The target was a DUF7352 domain-containing protein from Pseudomonadota.

Target sequence: MRIWKFPLVVTDRQSVLMPAGANLLDVQMQGDECCLWALCDEKAPLSTRHLAMYGTGNPMPDNPGKYVATFQMRGGSLVFHAFESPDLTYTGH

Starting nanobody sequence, numbered sequentially: QVQLQESGGGLVQAGGSLRLSCAVSGITISDYEMYWYRQAPGKQRELVAIITEDGKALYADSAKGRFTISRDNTKNTVYLQMDNLKPEDTAVYYCNADYDDRFYWGQGTQVTVSS

The predicted pose of the binder on its target:
């Protein structure tokens, strides 16, 4: 097990490949890079995870998925909340 | 100053092979995992392969069985051997390092696979 960092795009929806079963720890900006930290099993195969990002005050869906982190851009003038969205095939089973 | 420089891309027919290289300066890669990403036109950048400091490799399903990531720590270089190339492998390929709390990226090398 080790913590790895994955690049994200600041966007509404995205897919990220990482070791299967990775535990999502945090999302933060490092300079201009949006980063996701996850606790990974380096022996596991890569699998797809789905993230959604919402700005403060944006309407939320009824089931936004599992909260991951809140991160800031532009010195705090933009604030986003990252969730692992429940895609059509996975609801926490 | 950390720099990553990819090379070895080009135009190749489907079923062909290419070997990408990532020469690294400014850090010694022997203690770090290294990554290959790719980005096709109009798509998000996607992870292709990871190699750990001790040489274990992890692959995306799209690469498994066709691509081999390797490292040569004496040359401070990471490789991606790509065999049985398909048109859907057409993308810009980037090597990536996570060092000193930031990502470092190369400029990318274009791989174009014609049918």
């Amino acid at each position: 097990m080790r913590i790895w960092k994955f690049p994200l795009v600041v966007t509404d929806r995205q897919s990220v490949l990482m070791p299967a079963g990775a535990n999502l720890l945090d999302v933060q900006m490092q300079g201009d890079e949006c980063c996701l930290w996850a606790l990974c099993d380096e022996k596991a195969p890569l699998s797809t995870r789905h993230l959604a990002m919402y700005g403060t005050g944006n309407p939320m869906p009824d089931n936004p998925g599992k909260y991951v982190a809140t991160f800031q851009m532009r010195g705090g003038s933009l604030v986003f909340h990252a969730f692992e969205s429940p895609d059509l095939t996975y609801t926490g089973h | 100053q950390v720099q990553l420089q990819e090379s070895g891309g080009g135009l190749v027919q489907a079923g062909g092979s290419l070997r990408l290289s990532c020469a690294v300066s400014g850090i010694t890669i022997s203690d770090y995992e290294m990554y290959w990403y790719r980005q096709a036109p109009g798509k998000q950048r996607e992870l292709v392969a990871i190699i750990t400091e001790d040489g274990k490799a992890l692959y995306a399903d799209s690469a498994k069985g066709r691509f081999t990531i390797s490292r040569d720590n004496t040359k401070n270089t990471v490789y991606l051997q790509m065999d049985n190339l398909k048109p859907e492998d057409t993308a810009v390929y980037y090597c990536n390092a996570d060092y000193d709390d930031r990502f470092y990226w190369g400029q990318g090398t274009q791989v174009t696979v014609s049918s």

All structures and outcomes here were computational predictions, untested by experiment.

When E53D+L58N was introduced into the binder, predicted binding weakened sharply. In the parent sequence, CDR2 residue E53 formed a salt bridge with target R2, while L58 lay against target W4, P19, E42 and L46. The mutant had no reliable binding pose. Shortening the acid or making the leucine polar could each have been costly, and this pair could not separate them.

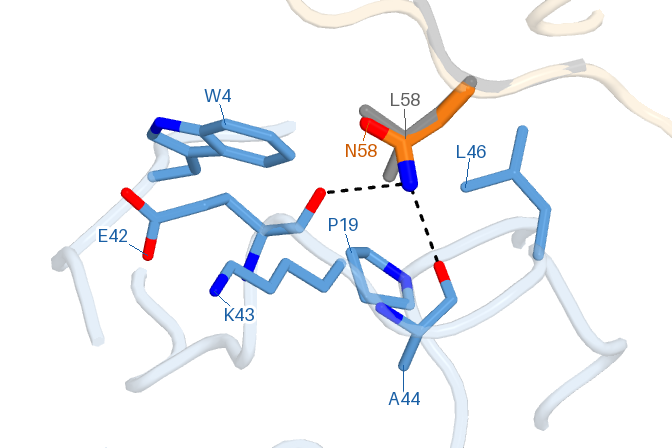
L58N is shown with target W4, P19, E42, K43, A44 and L46, with the old side chain gray, the new one orange and target residues blue. Only one of the repeated predictions is pictured each time, with dashes for its possible hydrogen bonds; the text follows the consensus of the predictions, so the two can differ.

For the binder carrying F103M, the modelled association was favored over the parent sequence. In CDR3, methionine touched the same target residues as phenylalanine had: K5, F6, P7, E33 and C35. The contacts therefore did not explain the gain, though a flexible hydrophobic chain may have fitted this surface better than a rigid ring. This mutant became the parent sequence.

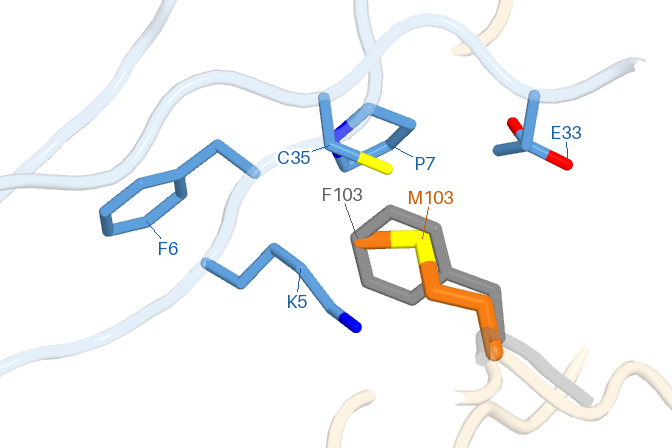
F103M is shown with target K5, F6, P7, E33 and C35.

According to the prediction, L58N alone made the binder much worse at holding the target, and no dependable pose emerged. Asparagine is close to leucine in size, but its amide needs hydrogen-bond partners and probably suited the largely nonpolar patch around target W4, P19 and L46 poorly. This mutation could have accounted for the earlier double mutant's result without any help from E53D.

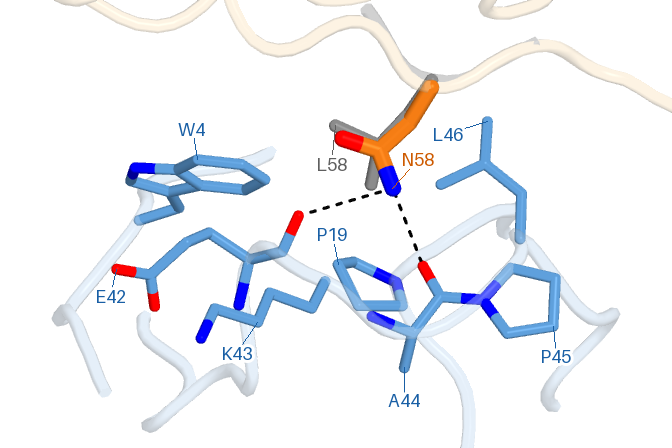
L58N is shown with target W4, P19, E42, K43, A44, P45 and L46.

With Y35K+Y59K, binding was predicted to weaken. Y35 in CDR1 had only grazed target W4 and K5, and its replacement lysine made a hydrogen bond to the backbone of K5. Position 59 in CDR2 remained at the fringe of target L46. The new bond was evidently not enough, perhaps because it brought a positive charge near the target's own lysine, although either mutation could have been responsible.

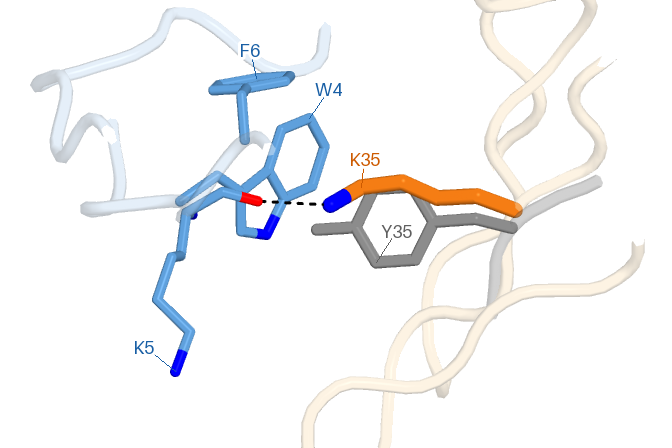
Y35K is shown with target W4, K5 and F6.

For the M103W mutant, the computed association was strongly disfavored relative to the parent sequence. Tryptophan still met target K5, F6, P7, E33 and C35, and binder E33 gained a hydrogen bond to target W4, but binder D98 lost its packing against target K5. With methionine ahead of phenylalanine and tryptophan far behind methionine, the site seemed to have limited room for rigid bulk.

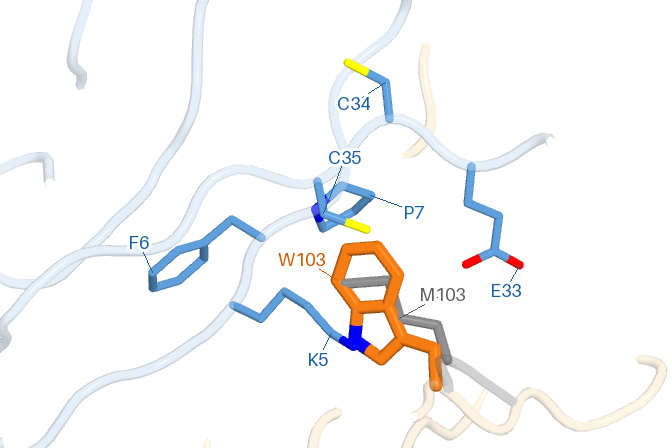
M103W is shown with target K5, F6, P7, E33, C34 and C35.

E53Q+Y59R left the binder far worse at holding the target in the prediction. Neutral Q53 gave up the salt bridge and hardly reached target R2, while R59, like the tyrosine before it, only brushed target L46. Binder E33 gained a hydrogen bond to target W4 but also came close to the like charge of target E42. Losing this parent's only salt bridge to R2 may have mattered, though the arginine could also have contributed.

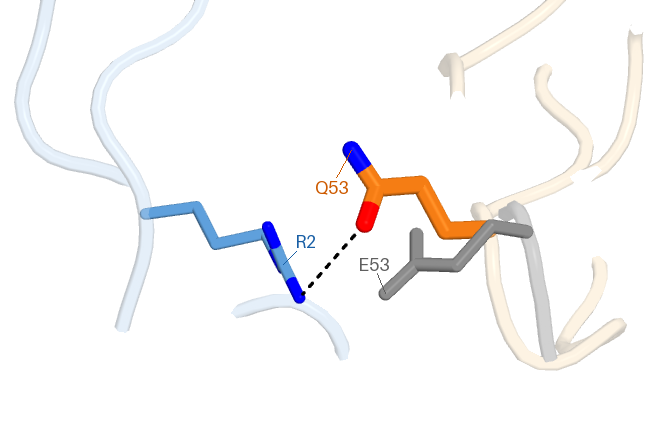
E53Q is shown with target R2.

When E33D+Y35F was introduced into CDR1, predicted binding improved. Binder E33 had simply rested on target W4. The shorter aspartate packed against both R2 and W4, formed a salt bridge with R2 and accepted a hydrogen bond from W4. F35, lacking the tyrosine hydroxyl, settled against W4 where Y35 had made only glancing contact. Elsewhere, binder W105 gained a hydrogen bond to target E33, and binder L58 lost contact with target P19.

Together the mutations appeared to give the target's indole ring both a polar partner and a nonpolar neighbor, though neither was tested alone. Both were carried into the new parent sequence.

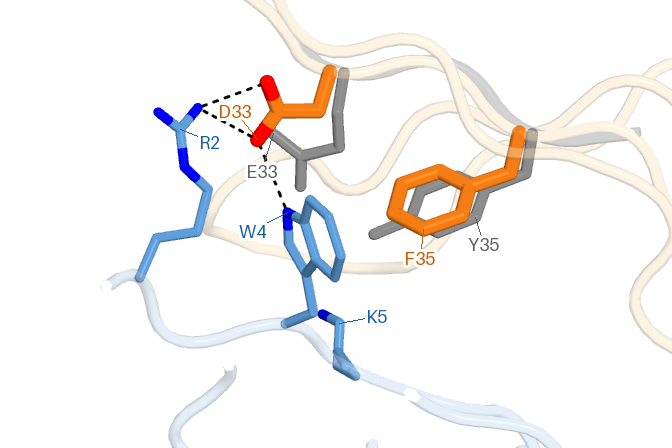
E33D+Y35F is shown with target R2, W4 and K5.

With D33R+M103S, the modelled association was heavily disfavored, and the binder could not be placed with confidence. Arginine put a positive charge where D33 had paired with target R2 and bonded to W4. Serine removed most of the side chain that had covered target K5, F6, P7 and C35. Either loss might have been sufficient.

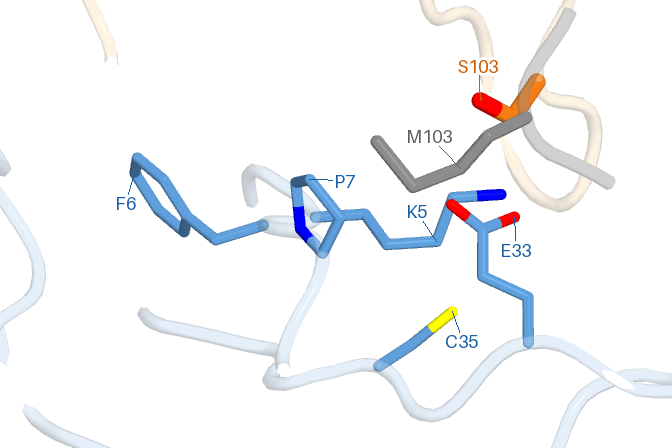
M103S is shown with target K5, F6, P7, E33 and C35.

According to the prediction, I50Y made the binder much worse at holding the target. I50 in CDR2 had packed against target W4, whereas the mutant yielded no trustworthy pose. Tyrosine added both a large ring and a hydroxyl, and either could have disturbed a snug nonpolar contact.

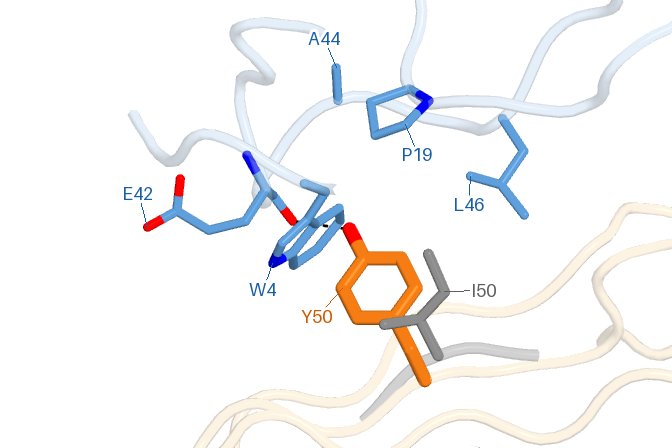
I50Y is shown with target W4, P19, E42, A44 and L46.

When I50F was introduced, predicted binding also fell steeply, again without a reliable pose. Phenylalanine is hydrophobic and has no hydroxyl, so ring size and shape became the likelier explanation for both results. The space beside target W4 seemed to suit a compact, branched side chain.

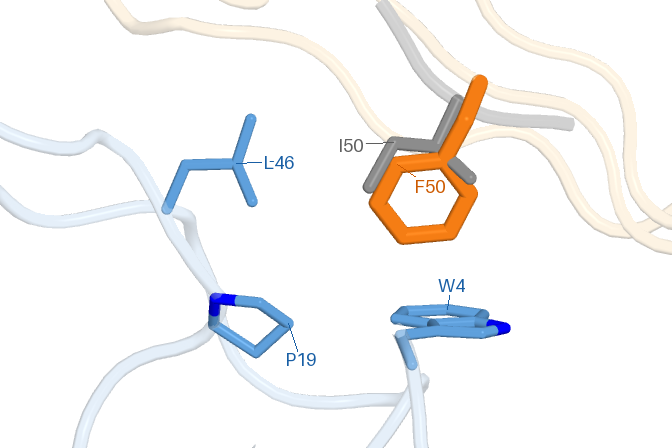
I50F is shown with target W4, P19 and L46.

For the binder carrying E53W, the computed association was on par with the parent sequence. Tryptophan lost the salt bridge and only skimmed target R2, much as glutamine had. This parent, however, also engaged R2 through D33, which may have made E53 dispensable. Tolerance of so large a residue suggested open space around position 53. The mutation was not kept.

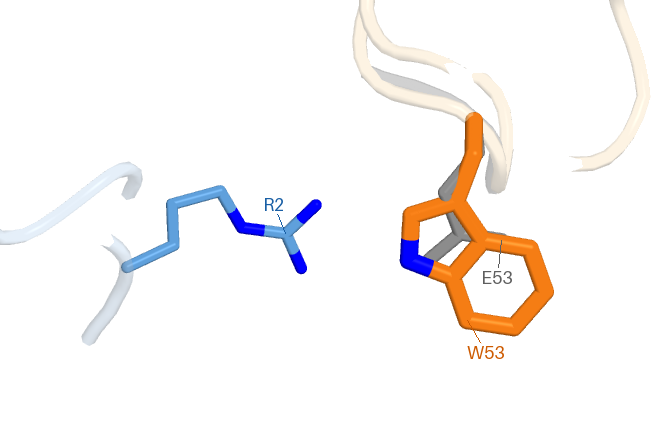
E53W is shown with target R2.

Y99P made the binder no better or worse at holding the target in the prediction. This CDR3 position had only marginal contact with target K5, before and after. The tyrosine ring apparently contributed little, and the loop seemed to accept proline's restricted backbone. The parent sequence retained Y99.

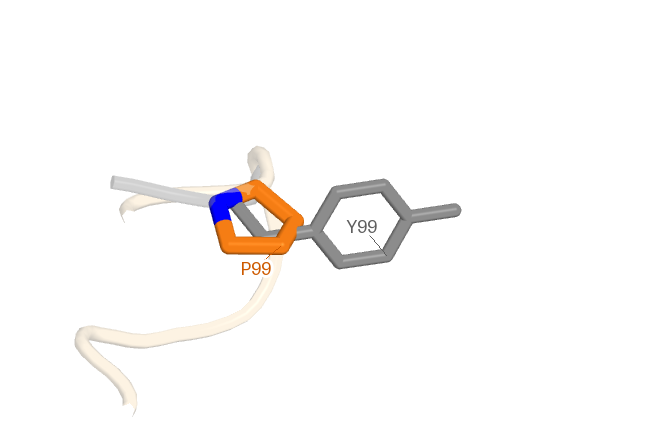
Y99P is shown, with no target residue near enough to be drawn.

With L58F, binding was predicted to weaken greatly. In this parent, L58 lay against target E42 and L46. Phenylalanine kept E42 and reached W4 but lost L46, while binder framework residue Q44 lost its contact with target V9. The larger ring may have shifted how the whole binder sat. Taken with L58N, this suggested that position 58 needed leucine's shape as well as its hydrophobicity.

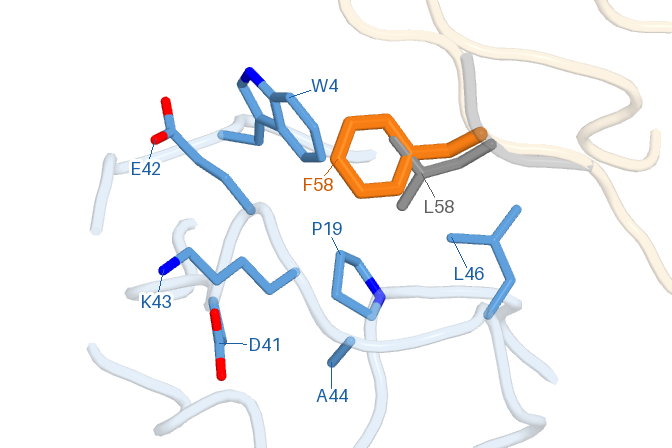
L58F is shown with target W4, P19, D41, E42, K43, A44 and L46.

For the D33F+D54E mutant, the modelled association was strongly disfavored, with no well-defined pose. Phenylalanine could supply neither the salt bridge to target R2 nor the hydrogen bond to target W4 that D33 had made. D54 in CDR2 had no consistent target contact and kept its charge as glutamate, so D33F was the likelier cause, though it was not isolated.

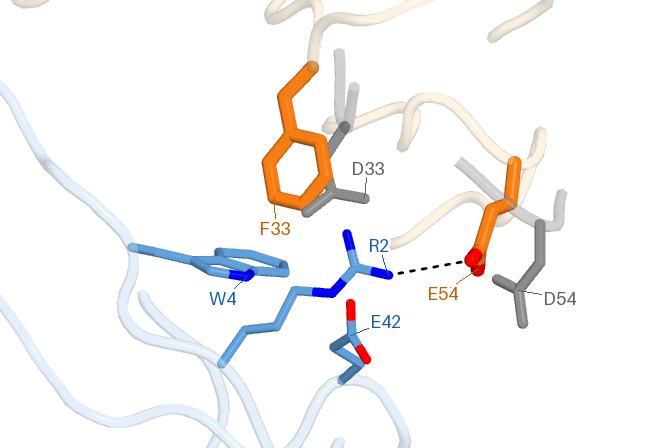
D33F+D54E is shown with target R2, W4 and E42.

According to the prediction, I50Y+K56E made the binder far worse at holding the target, and its placement was uncertain. K56 in CDR2 had sat near the like charge of target K43, so reversing it might have relieved repulsion, although target E42 was also nearby. Because I50Y alone had already disrupted the modelled complex, this mutant revealed little about K56E beyond its inability to compensate.

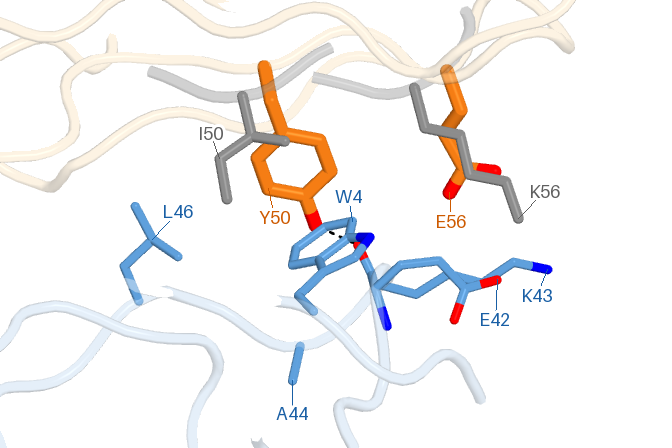
I50Y+K56E is shown with target W4, E42, K43, A44 and L46.

When I50D+Y59G was introduced, predicted binding dropped sharply and no convincing pose remained. Aspartate replaced the hydrophobic contact against target W4 with a charge that would be costly to bury. Glycine removed only a faint contact with target L46, but could have loosened the binder's backbone. Their separate effects were unknown.

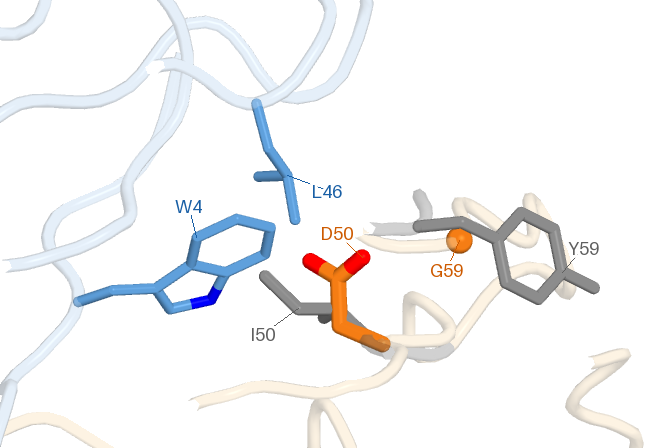
I50D+Y59G is shown laid onto the parent's pose, with target W4 and L46.

For the binder carrying E53N+D100E, the computed association was favored over the parent sequence. N53 exchanged the salt bridge to target R2 for a hydrogen bond, while binder T52 gained packing against R2 and binder D54 gained a salt bridge to it. In CDR3, D100 had lightly touched target K5 and Q30, and E100 made no lasting contact. The shorter, neutral N53 may have let CDR2 gather around the arginine, but a contribution from D100E could not be excluded. Both mutations were kept.

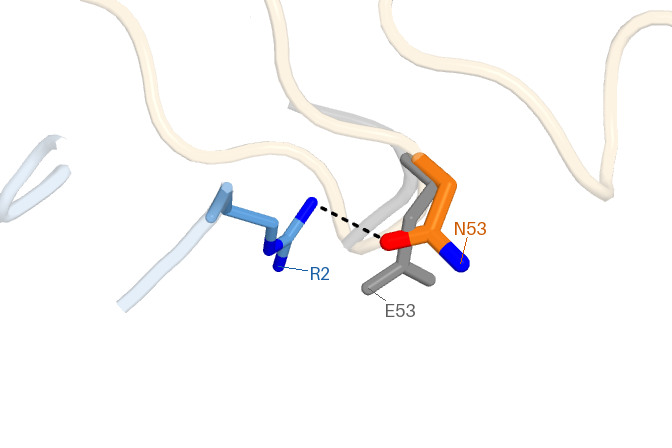
E53N is shown with target R2.

The best design overall was therefore E33D+Y35F+E53N+D100E+F103M. It had a confidently modelled interface and was predicted to bind far better than the starting nanobody.

Final sequence: QVQLQESGGGLVQAGGSLRLSCAVSGITISDYDMFWYRQAPGKQRELVAIITNDGKALYADSAKGRFTISRDNTKNTVYLQMDNLKPEDTAVYYCNADYEDRMYWGQGTQVTVSS

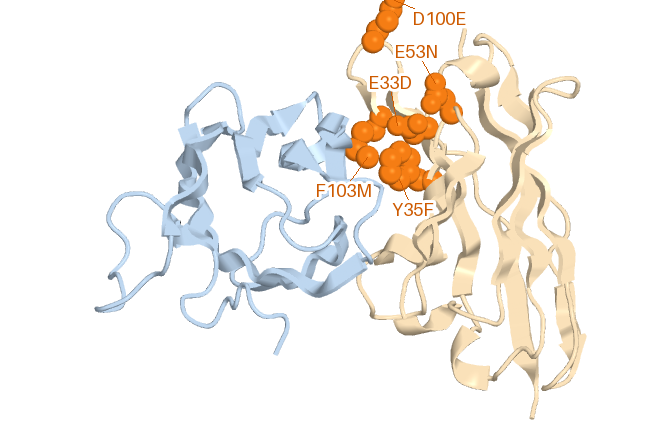
The final complex is shown with the target pale blue, the binder pale orange and side chains differing from the start as orange spheres.

The predictions favored a binder that closely surrounded target W4, using aromatic F35, compact hydrophobic I50 and L58, and T52, with a hydrogen bond from the short acid D33. Neighboring target R2 was best met by acidic and polar side chains, with salt bridges from D33 and D54 and a hydrogen bond from N53. Position 53 did not need a charge once D33 was present.

Around target K5, P7, E33 and C35, flexible, hydrophobic methionine was the preferred residue tried at binder position 103. Binder D98 paired with target K5, and D101 made a backbone hydrogen bond to target Q30. The binder's framework also carried the interface, with Y37 and W105 on target P7, Q44 on V9, and L47 on L17 and L46, although these positions were never mutated.

The clearest things to avoid were aromatic rings at binder positions 50 and 58, polar asparagine at 58 and tryptophan at 103. Removing the acid at 33, or adding positive charge at 35 or 59, also accompanied weaker predicted binding, but only in double mutants. At the packed positions, the predictions favored side chains that fitted the available space over those that offered more hydrophobic bulk.